Biochemist: What surface does this binder cover? Its target is a Na-translocating system protein of the MpsC family from Patulibacter sp. DM4.

The target sequence is MAWSPAPRTVARHAPPGLGCERCRVGARTRSGAKEIANGIAQIYKDSYGRGPEAIRVYNVRQDAVLCVLEGTHSAAERTQVEMGEARRVRETRVFVQTGRRASSCDVVAAATNRSVRGYVAGHDPVQDISTEFFLLDPDPAERS

The starting minibinder, 65 residues long, is MLSPRLERILETTSEAIMEALDAGRIDAAVATRKMALLLEAIIAGLADGDERSGDFEEEIRRILQ

Predicted complex (target, then binder):
Amino acid sequence: MAWSPAPRTVARHAPPGLGCERCRVGARTRSGAKEIANGIAQIYKDSYGRGPEAIRVYNVRQDAVLCVLEGTHSAAERTQVEMGEARRVRETRVFVQTGRRASSCDVVAAATNRSVRGYVAGHDPVQDISTEFFLLDPDPAERS
Amino acid sequence: MLSPRLERILETTSEAIMEALDAGRIDAAVATRKMALLLEAIIAGLADGDERSGDFEEEIRRILQ
């Protein structure tokens, strides 16, 4: 078996390769989750010179999107953490995440065809985990 | 990488926050702040190495109030 789709809510059959890990949004996956994962990873690559080693995209009750990114640090950032400057790394990471908010929200809005009404970013420099949360406007078809 | 247990807590708690928003019990600003607190708690749980510690579980409970 050369590949298998990775279902969102059920473990699976995974194809090999990093691209498949970036698409391992299978739990709660909607058709837009790949676009979100790819777009957010590209923003990280553009902003920091490299993308994450892994990204997972979670859809929460169809009205919110949460991205969890791992392995985002550059070599310089890793050195800074090892030197005891983890707080500086965190502050810089969160500053850039916030500064890229519009681009990140645009990725999500394009992938979901819904506007974003809330945004939260976070970063743990010790474990090298970043979070991007997007609260969507209600889906009119679902609420009527 | 999140453990399966931590991933489930993230899913379950975020779903509860969103359910409260959908039911009108909280507004979007409150839901966003609760999500921020949840994400910080998840990060702290990773740092402690024990996702089920009493402090972590109490913080999750507090978020859901």

Structural biologist: Two binder helices lie across a face of beta strands. It presents the target's hydrophobic Val60, Leu66, Val120, Phe133 and Leu135, bordered by charged residues such as Arg56, Arg61 and Asp63. The structures, and every verdict on binding, come from computation rather than measurement.

Biochemist: Imagine the binder with Leu10→His + Asp22→Val + Glu40→Met + Leu46→Asn. How does its affinity compare?

Structural biologist: It is predicted to be lower. In the parent sequence, Leu10 and Leu46 touch the target's Leu66 and Ile129, Asp22 pairs with its Arg61, and Glu40 has no steady partner. The mutant cannot be placed reliably, so contacts cannot identify the cause.

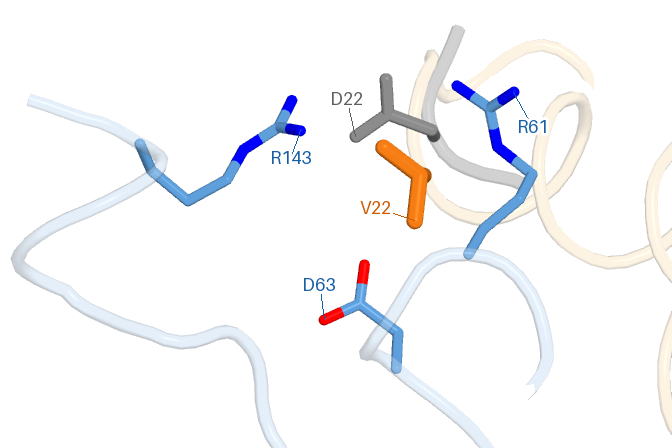
Asp22→Val, overlaid on the parent's pose near Arg61 and Asp63, with the old side chain gray, the new one orange and target residues blue. Each close-up shows one of several predicted models, with close polar atoms joined by dashes; the discussion ignores those that don't recur across predictions.

Biochemist: What is the impact of Glu11→Val + Asp22→Arg + Val30→Glu + Leu39→Gln?

Structural biologist: Strongly positive in the prediction, so this becomes the parent sequence. Asp22 pairs with the target's Arg61 but sits beside its like-charged Asp63; Arg22 instead forms salt bridges with the target's Asp63 and Glu142. Gln39 trades leucine's contact with target Leu66 for hydrogen bonds to target Thr131 and the Gly122 backbone. Val11 still touches target Tyr58, and position 30 has no steady partner. Better polar matching plausibly helps, though the mutations share the credit.

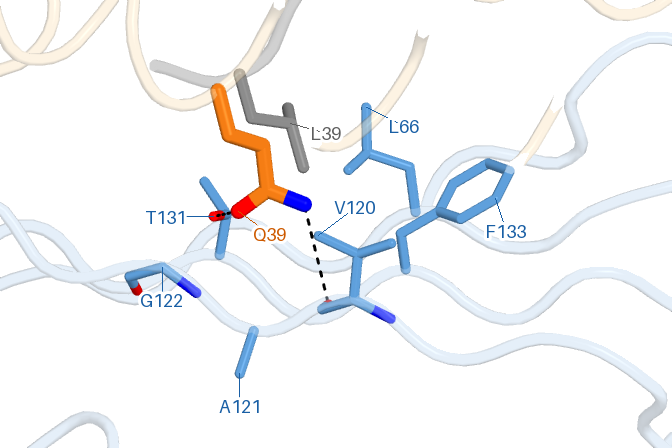
Leu39→Gln among the target's Leu66, Val120, Gly122 and Thr131.

Biochemist: Characterise the effect of Leu2→Glu + Glu7→Tyr + Glu19→Trp + Ile43→Tyr.

Structural biologist: Very unfavourable, as modelled. Glu2 loses leucine's contacts with the target's Glu70 and Ile129. Tyr7 and Trp19 still touch the target but cannot form the glutamates' salt bridges to its Arg56 and Arg61, and the hydrogen bond to its Tyr58 goes too. Tyr43 reaches as far as target Arg90, yet aromatic bulk apparently cannot replace the lost interactions.

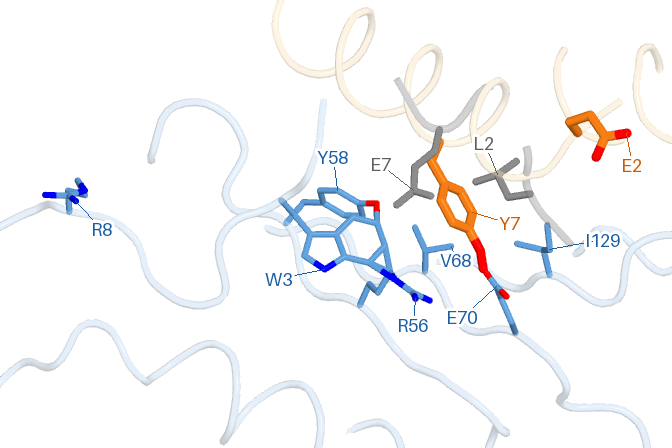
Glu7→Tyr + Leu2→Glu near the target's Arg56, Tyr58, Glu70 and Ile129.

Biochemist: Sort Leu2→Glu + Ser14→Ile + Glu15→Tyr + Met18→Val into stronger, weaker or unchanged.

Structural biologist: A weaker binder, by prediction. Glu2 again loses its hold. Ile14 adds contacts with the target's Leu66 and Phe133, and Tyr15 keeps glutamate's neighbours. The short Val18, however, no longer reaches the target's Ala64 and Leu135 as methionine does, which may leave that hydrophobic patch underfilled.

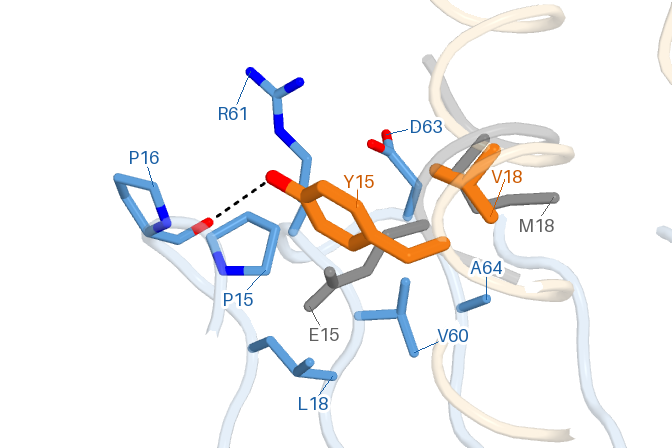
Glu15→Tyr + Met18→Val beside the target's Val60, Arg61, Asp63 and Ala64.

Biochemist: Does Met1→Gln + Leu10→Phe + Arg22→Asp + Gln39→Leu retain less affinity than the parent sequence?

Structural biologist: Yes, far less is expected. The reversions put Asp22 back beside the target's acidic Asp63 and remove position 39's hydrogen bonds. Phe10 still meets target Leu66, while the backbone at position 1 switches from target Gln127 to Glu70. The reversions are natural suspects, but the pose shifts too, blurring the blame.

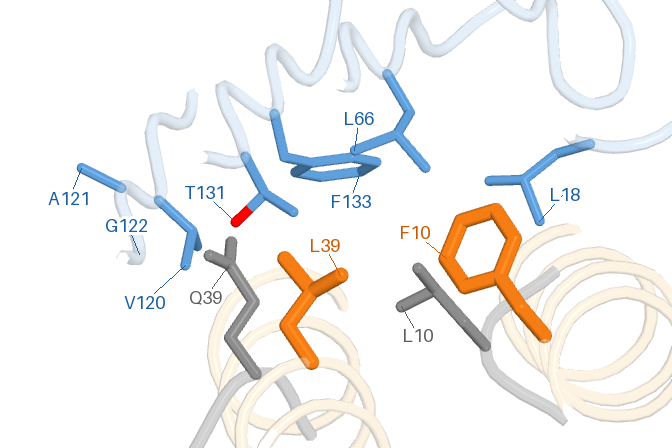
Gln39→Leu + Leu10→Phe around the target's Leu66, Val120, Thr131 and Phe133.

Biochemist: Might Leu2→Asn + Arg22→Asn + Thr32→Ile + Glu40→Gln make it a weaker binder?

Structural biologist: Not weaker, just about equivalent in the model, so the parent sequence stays. Asn2 and Asn22 only graze the target, giving up their predecessors' interactions, and Gln40 loses a salt bridge to target Arg90. Ile32 settles against the target's Gly118, Val120 and Leu135, which threonine merely brushes. That gain may offset the losses, or those contacts may matter little.

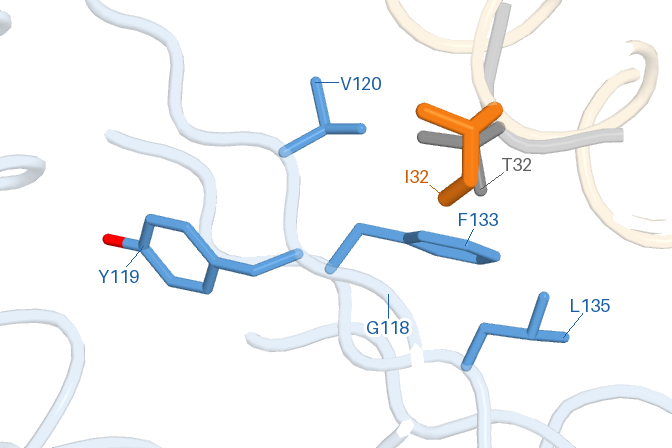
Thr32→Ile next to the target's Gly118, Val120 and Leu135.

Biochemist: Suppose the only difference is Ile43→Leu. How does affinity compare?

Structural biologist: It is computed to be higher, and the mutation is carried forward. Leucine keeps isoleucine's contacts with the target's His123 and Asp124 and adds its Gly122, although the binder's Gln39 loses its hydrogen bond there. Branching farther from the backbone probably fits this spot better, and leucine also suits a helix.

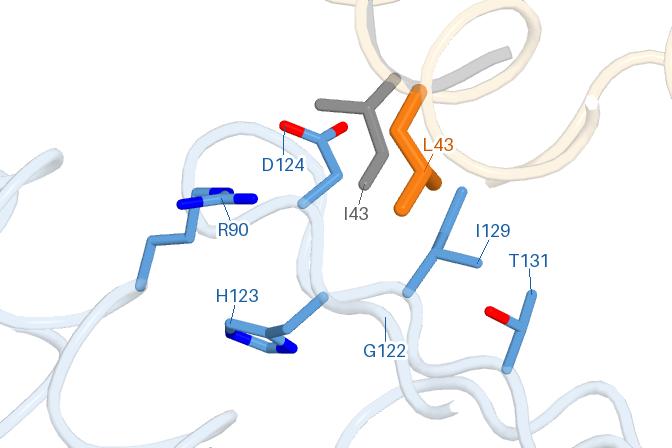
Ile43→Leu against the target's Gly122, His123 and Asp124.

Biochemist: How would you describe the impact of Met1→Ser + Leu46→Asn?

Structural biologist: Most likely positive, the prediction says, and both join the parent sequence. Ser1 preserves the backbone hydrogen bond to target Gln127, which needs no particular side chain. Leu46 rests on the target's Asp124 and Ile129, whereas Asn46 makes only glancing contact. Polar residues may suit this edge, but the contacts do not explain the gain.

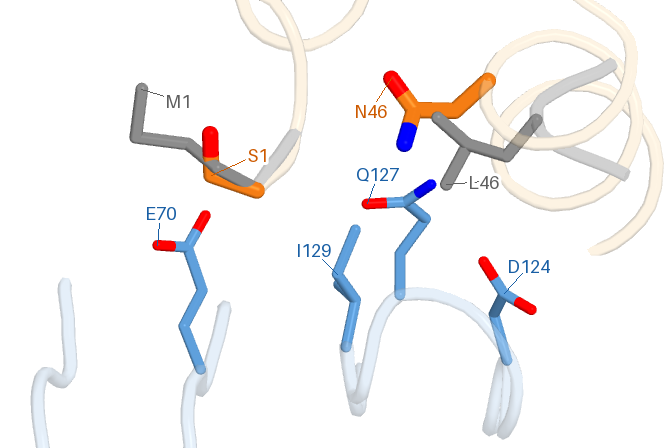
Met1→Ser + Leu46→Asn near the target's Asp124, Gln127 and Ile129.

Biochemist: What effect does Thr32→Leu + Ala44→Arg + Arg52→Tyr + Gly54→Pro have?

Structural biologist: A favourable one, as predicted, and all are kept. Leu32 turns threonine's faint contact into packing against the target's Gly118, Val120, Phe133 and Leu135, a largely nonpolar patch. The binder's Gln39 also gains a hydrogen bond to the target's Val120 backbone. Leu32 is the likeliest contributor, since the other mutations have no steady target contact, though they could act through the binder's fold.

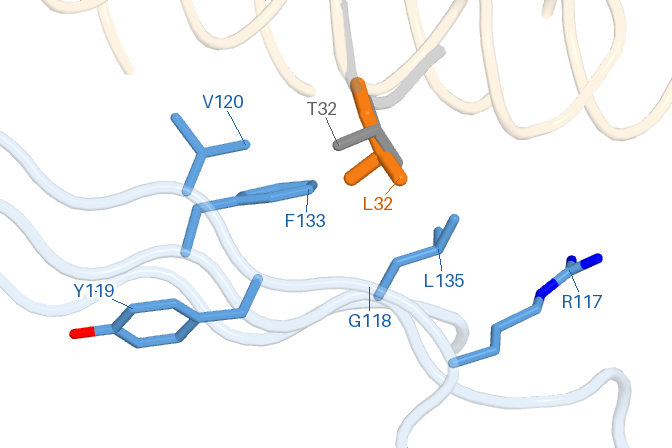
Thr32→Leu among the target's Gly118, Val120, Phe133 and Leu135.

Biochemist: Which bin does Glu15→Asp + Met18→Tyr belong in: stronger, weaker or unchanged?

Structural biologist: Much weaker, by computation. Asp15 gains a salt bridge to the target's Arg61 but leaves its Val60. Tyr18 hydrogen-bonds to target Asp63 while abandoning methionine's contacts with the target's Val60, Ala64 and Leu135. The binder's Arg22 and Gln39 also lose bonds to the target backbone. The new polar contacts seem poor compensation.

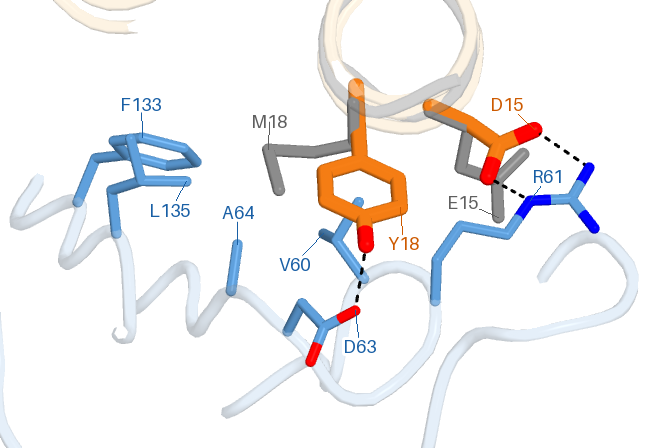
Met18→Tyr + Glu15→Asp near the target's Val60, Arg61, Asp63 and Leu135.

Biochemist: Does Met18→Trp alone retain less affinity?

Structural biologist: Yes, it is predicted to retain less. Like tyrosine, tryptophan touches only the target's Arg61 and Asp63, missing the hydrophobic patch, and the binder's Arg22 again loses its bond to the Arg61 backbone. This isolates position 18, and suggests that a rigid ring cannot fit where flexible methionine does.

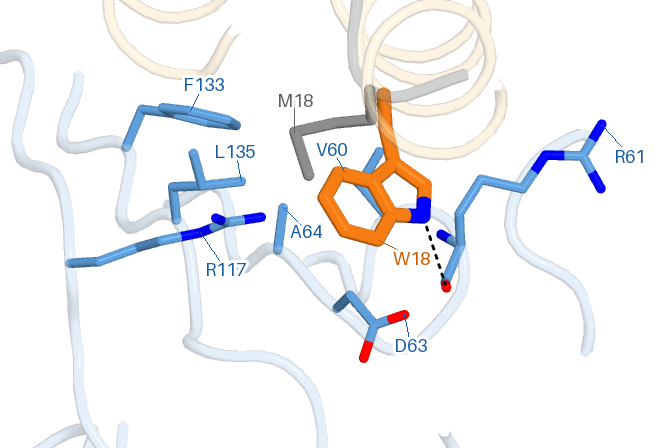
Met18→Trp beside the target's Val60, Arg61, Asp63, Ala64 and Leu135.

Biochemist: I wonder whether Glu15→Lys + Leu21→Phe + Arg22→Ile + Leu43→Thr weakens the binder.

Structural biologist: Yes, greatly, according to the model. No dependable placement emerges, so I can only reason from the parent sequence. Lys15 would bring positive charge beside target Arg61, and Phe21 could crowd target Leu135. Ile22 cannot make arginine's salt bridges, and Thr43 offers less surface to the target's Gly122 and Ile129.

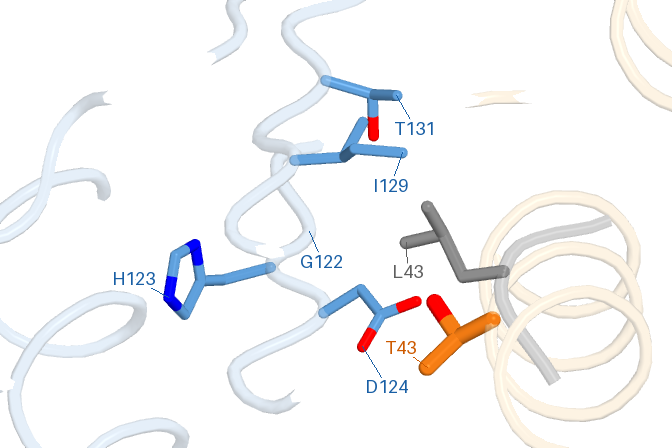
Leu43→Thr near the target's Gly122, His123, Asp124 and Ile129.

Biochemist: Picture a mutant with Ser1→Tyr + Arg22→Asn. How would its affinity compare?

Structural biologist: Predicted affinity is roughly unchanged, and neither is adopted. Tyr1 loses the backbone bond to target Gln127 and only skims the surface. Asn22 replaces the salt bridges with a hydrogen bond to target Asp63, while the binder's Gln39 regains its bond to target Gly122. Asparagine again seems tolerated, so avoiding negative charge here may matter more than supplying positive charge.

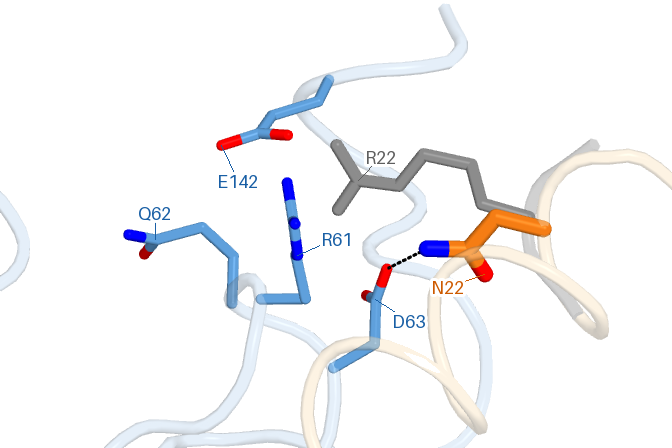
Arg22→Asn by the target's Arg61, Asp63 and Glu142.

Biochemist: And the impact of Leu2→Val + Glu7→Lys?

Structural biologist: Strongly negative in the calculation. Glu7 forms a salt bridge with the target's Arg56 and a hydrogen bond with its Tyr58. Lys7 loses both and faces Arg56 with like charge, although it pairs with target Glu70. Val2 still touches target Ile129, but the binder's first two residues lose their backbone hydrogen bonds. I suspect the charge reversal, though it is not isolated.

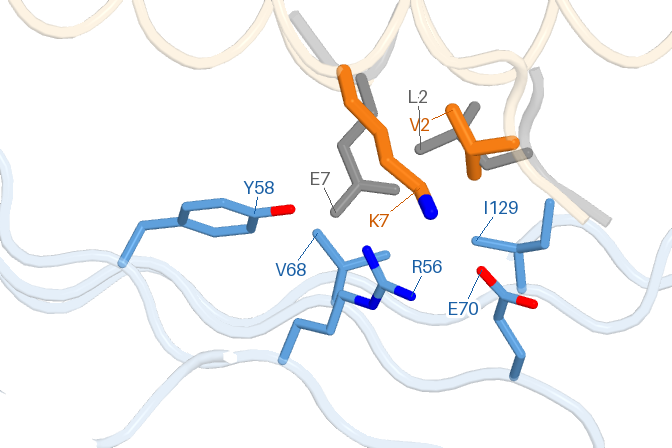
Glu7→Lys + Leu2→Val around the target's Arg56, Tyr58, Glu70 and Ile129.

Biochemist: Characterise Leu10→Phe + Val11→Leu + Met18→Ile + Gln39→Glu.

Structural biologist: Essentially neutral for predicted binding, so the parent sequence stands. Phe10 extends from the target's Leu66 to its Val68 and Thr131, and Leu11 stays on its Tyr58. Ile18 loses target Leu135 but, unlike the aromatics, keeps Val60 and Ala64. Glu39 touches target Gly122 without glutamine's hydrogen bonds. Extra packing may balance these losses.

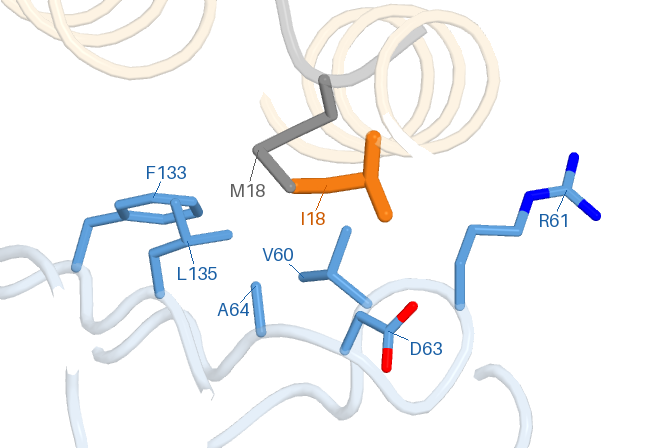
Met18→Ile among the target's Val60, Arg61, Ala64 and Leu135.

Biochemist: Is Val11→Leu + Ser14→Asn + Glu15→Asp + Glu19→Gln stronger, weaker or no different?

Structural biologist: Weaker, in the prediction. Leu11 and Asn14 keep their contacts with the target's Tyr58 and Val60, respectively. Gln19 gives up the salt bridge to target Arg61, and Asp15 forms one, but again leaves target Val60. Glutamate's extra length may let position 15 reach both, though no mutant tests that alone.

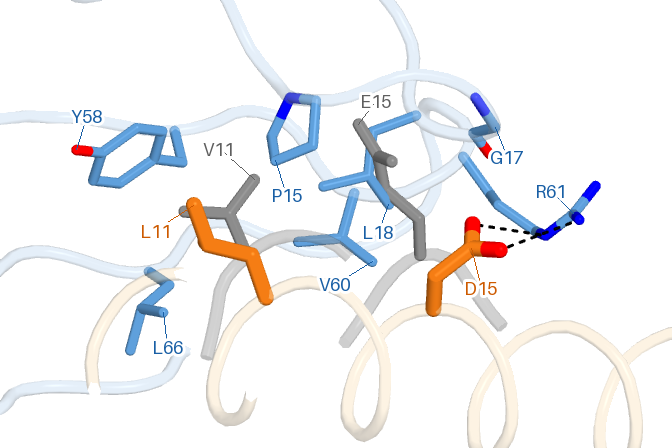
Glu15→Asp + Val11→Leu near the target's Tyr58, Val60 and Arg61.

Biochemist: Which design comes out best overall?

Structural biologist: The parent sequence established by Thr32→Leu + Ala44→Arg + Arg52→Tyr + Gly54→Pro, which also carries Met1→Ser + Glu11→Val + Asp22→Arg + Val30→Glu + Leu39→Gln + Ile43→Leu + Leu46→Asn. It is predicted to bind far better than the start, with a confidently modelled interface.

Its sequence is SLSPRLERILVTTSEAIMEALRAGRIDAAEALRKMALLQEAILRGNADGDEYSPDFEEEIRRILQ

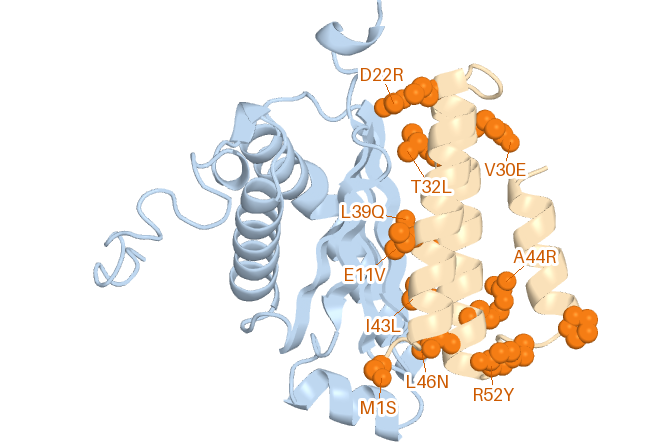
The whole final complex, with the target pale blue, the binder pale orange and side chains that differ from the start as orange spheres.

Biochemist: So what does this target want from a binder?

Structural biologist: The predictions favour aliphatic side chains on the strands: Met18 over the target's Val60, Ala64 and Leu135, Leu32 on its Val120 and Phe133, and Leu43 along its Gly122 to Asp124. Only positions 18 and 43 are tested singly. They also favour matched polar groups: Glu7 facing the target's Arg56 and Tyr58, Glu15 and Glu19 by its Arg61, arginine or asparagine at 22 near its Asp63, and Gln39 bonding to its Thr131 and strand backbone, though glutamate passes there alongside other mutations. They argue against aromatic rings at binder position 18 and, less directly, against losing the acid at 7, shortening Glu15, or placing an acid at 2 or 22.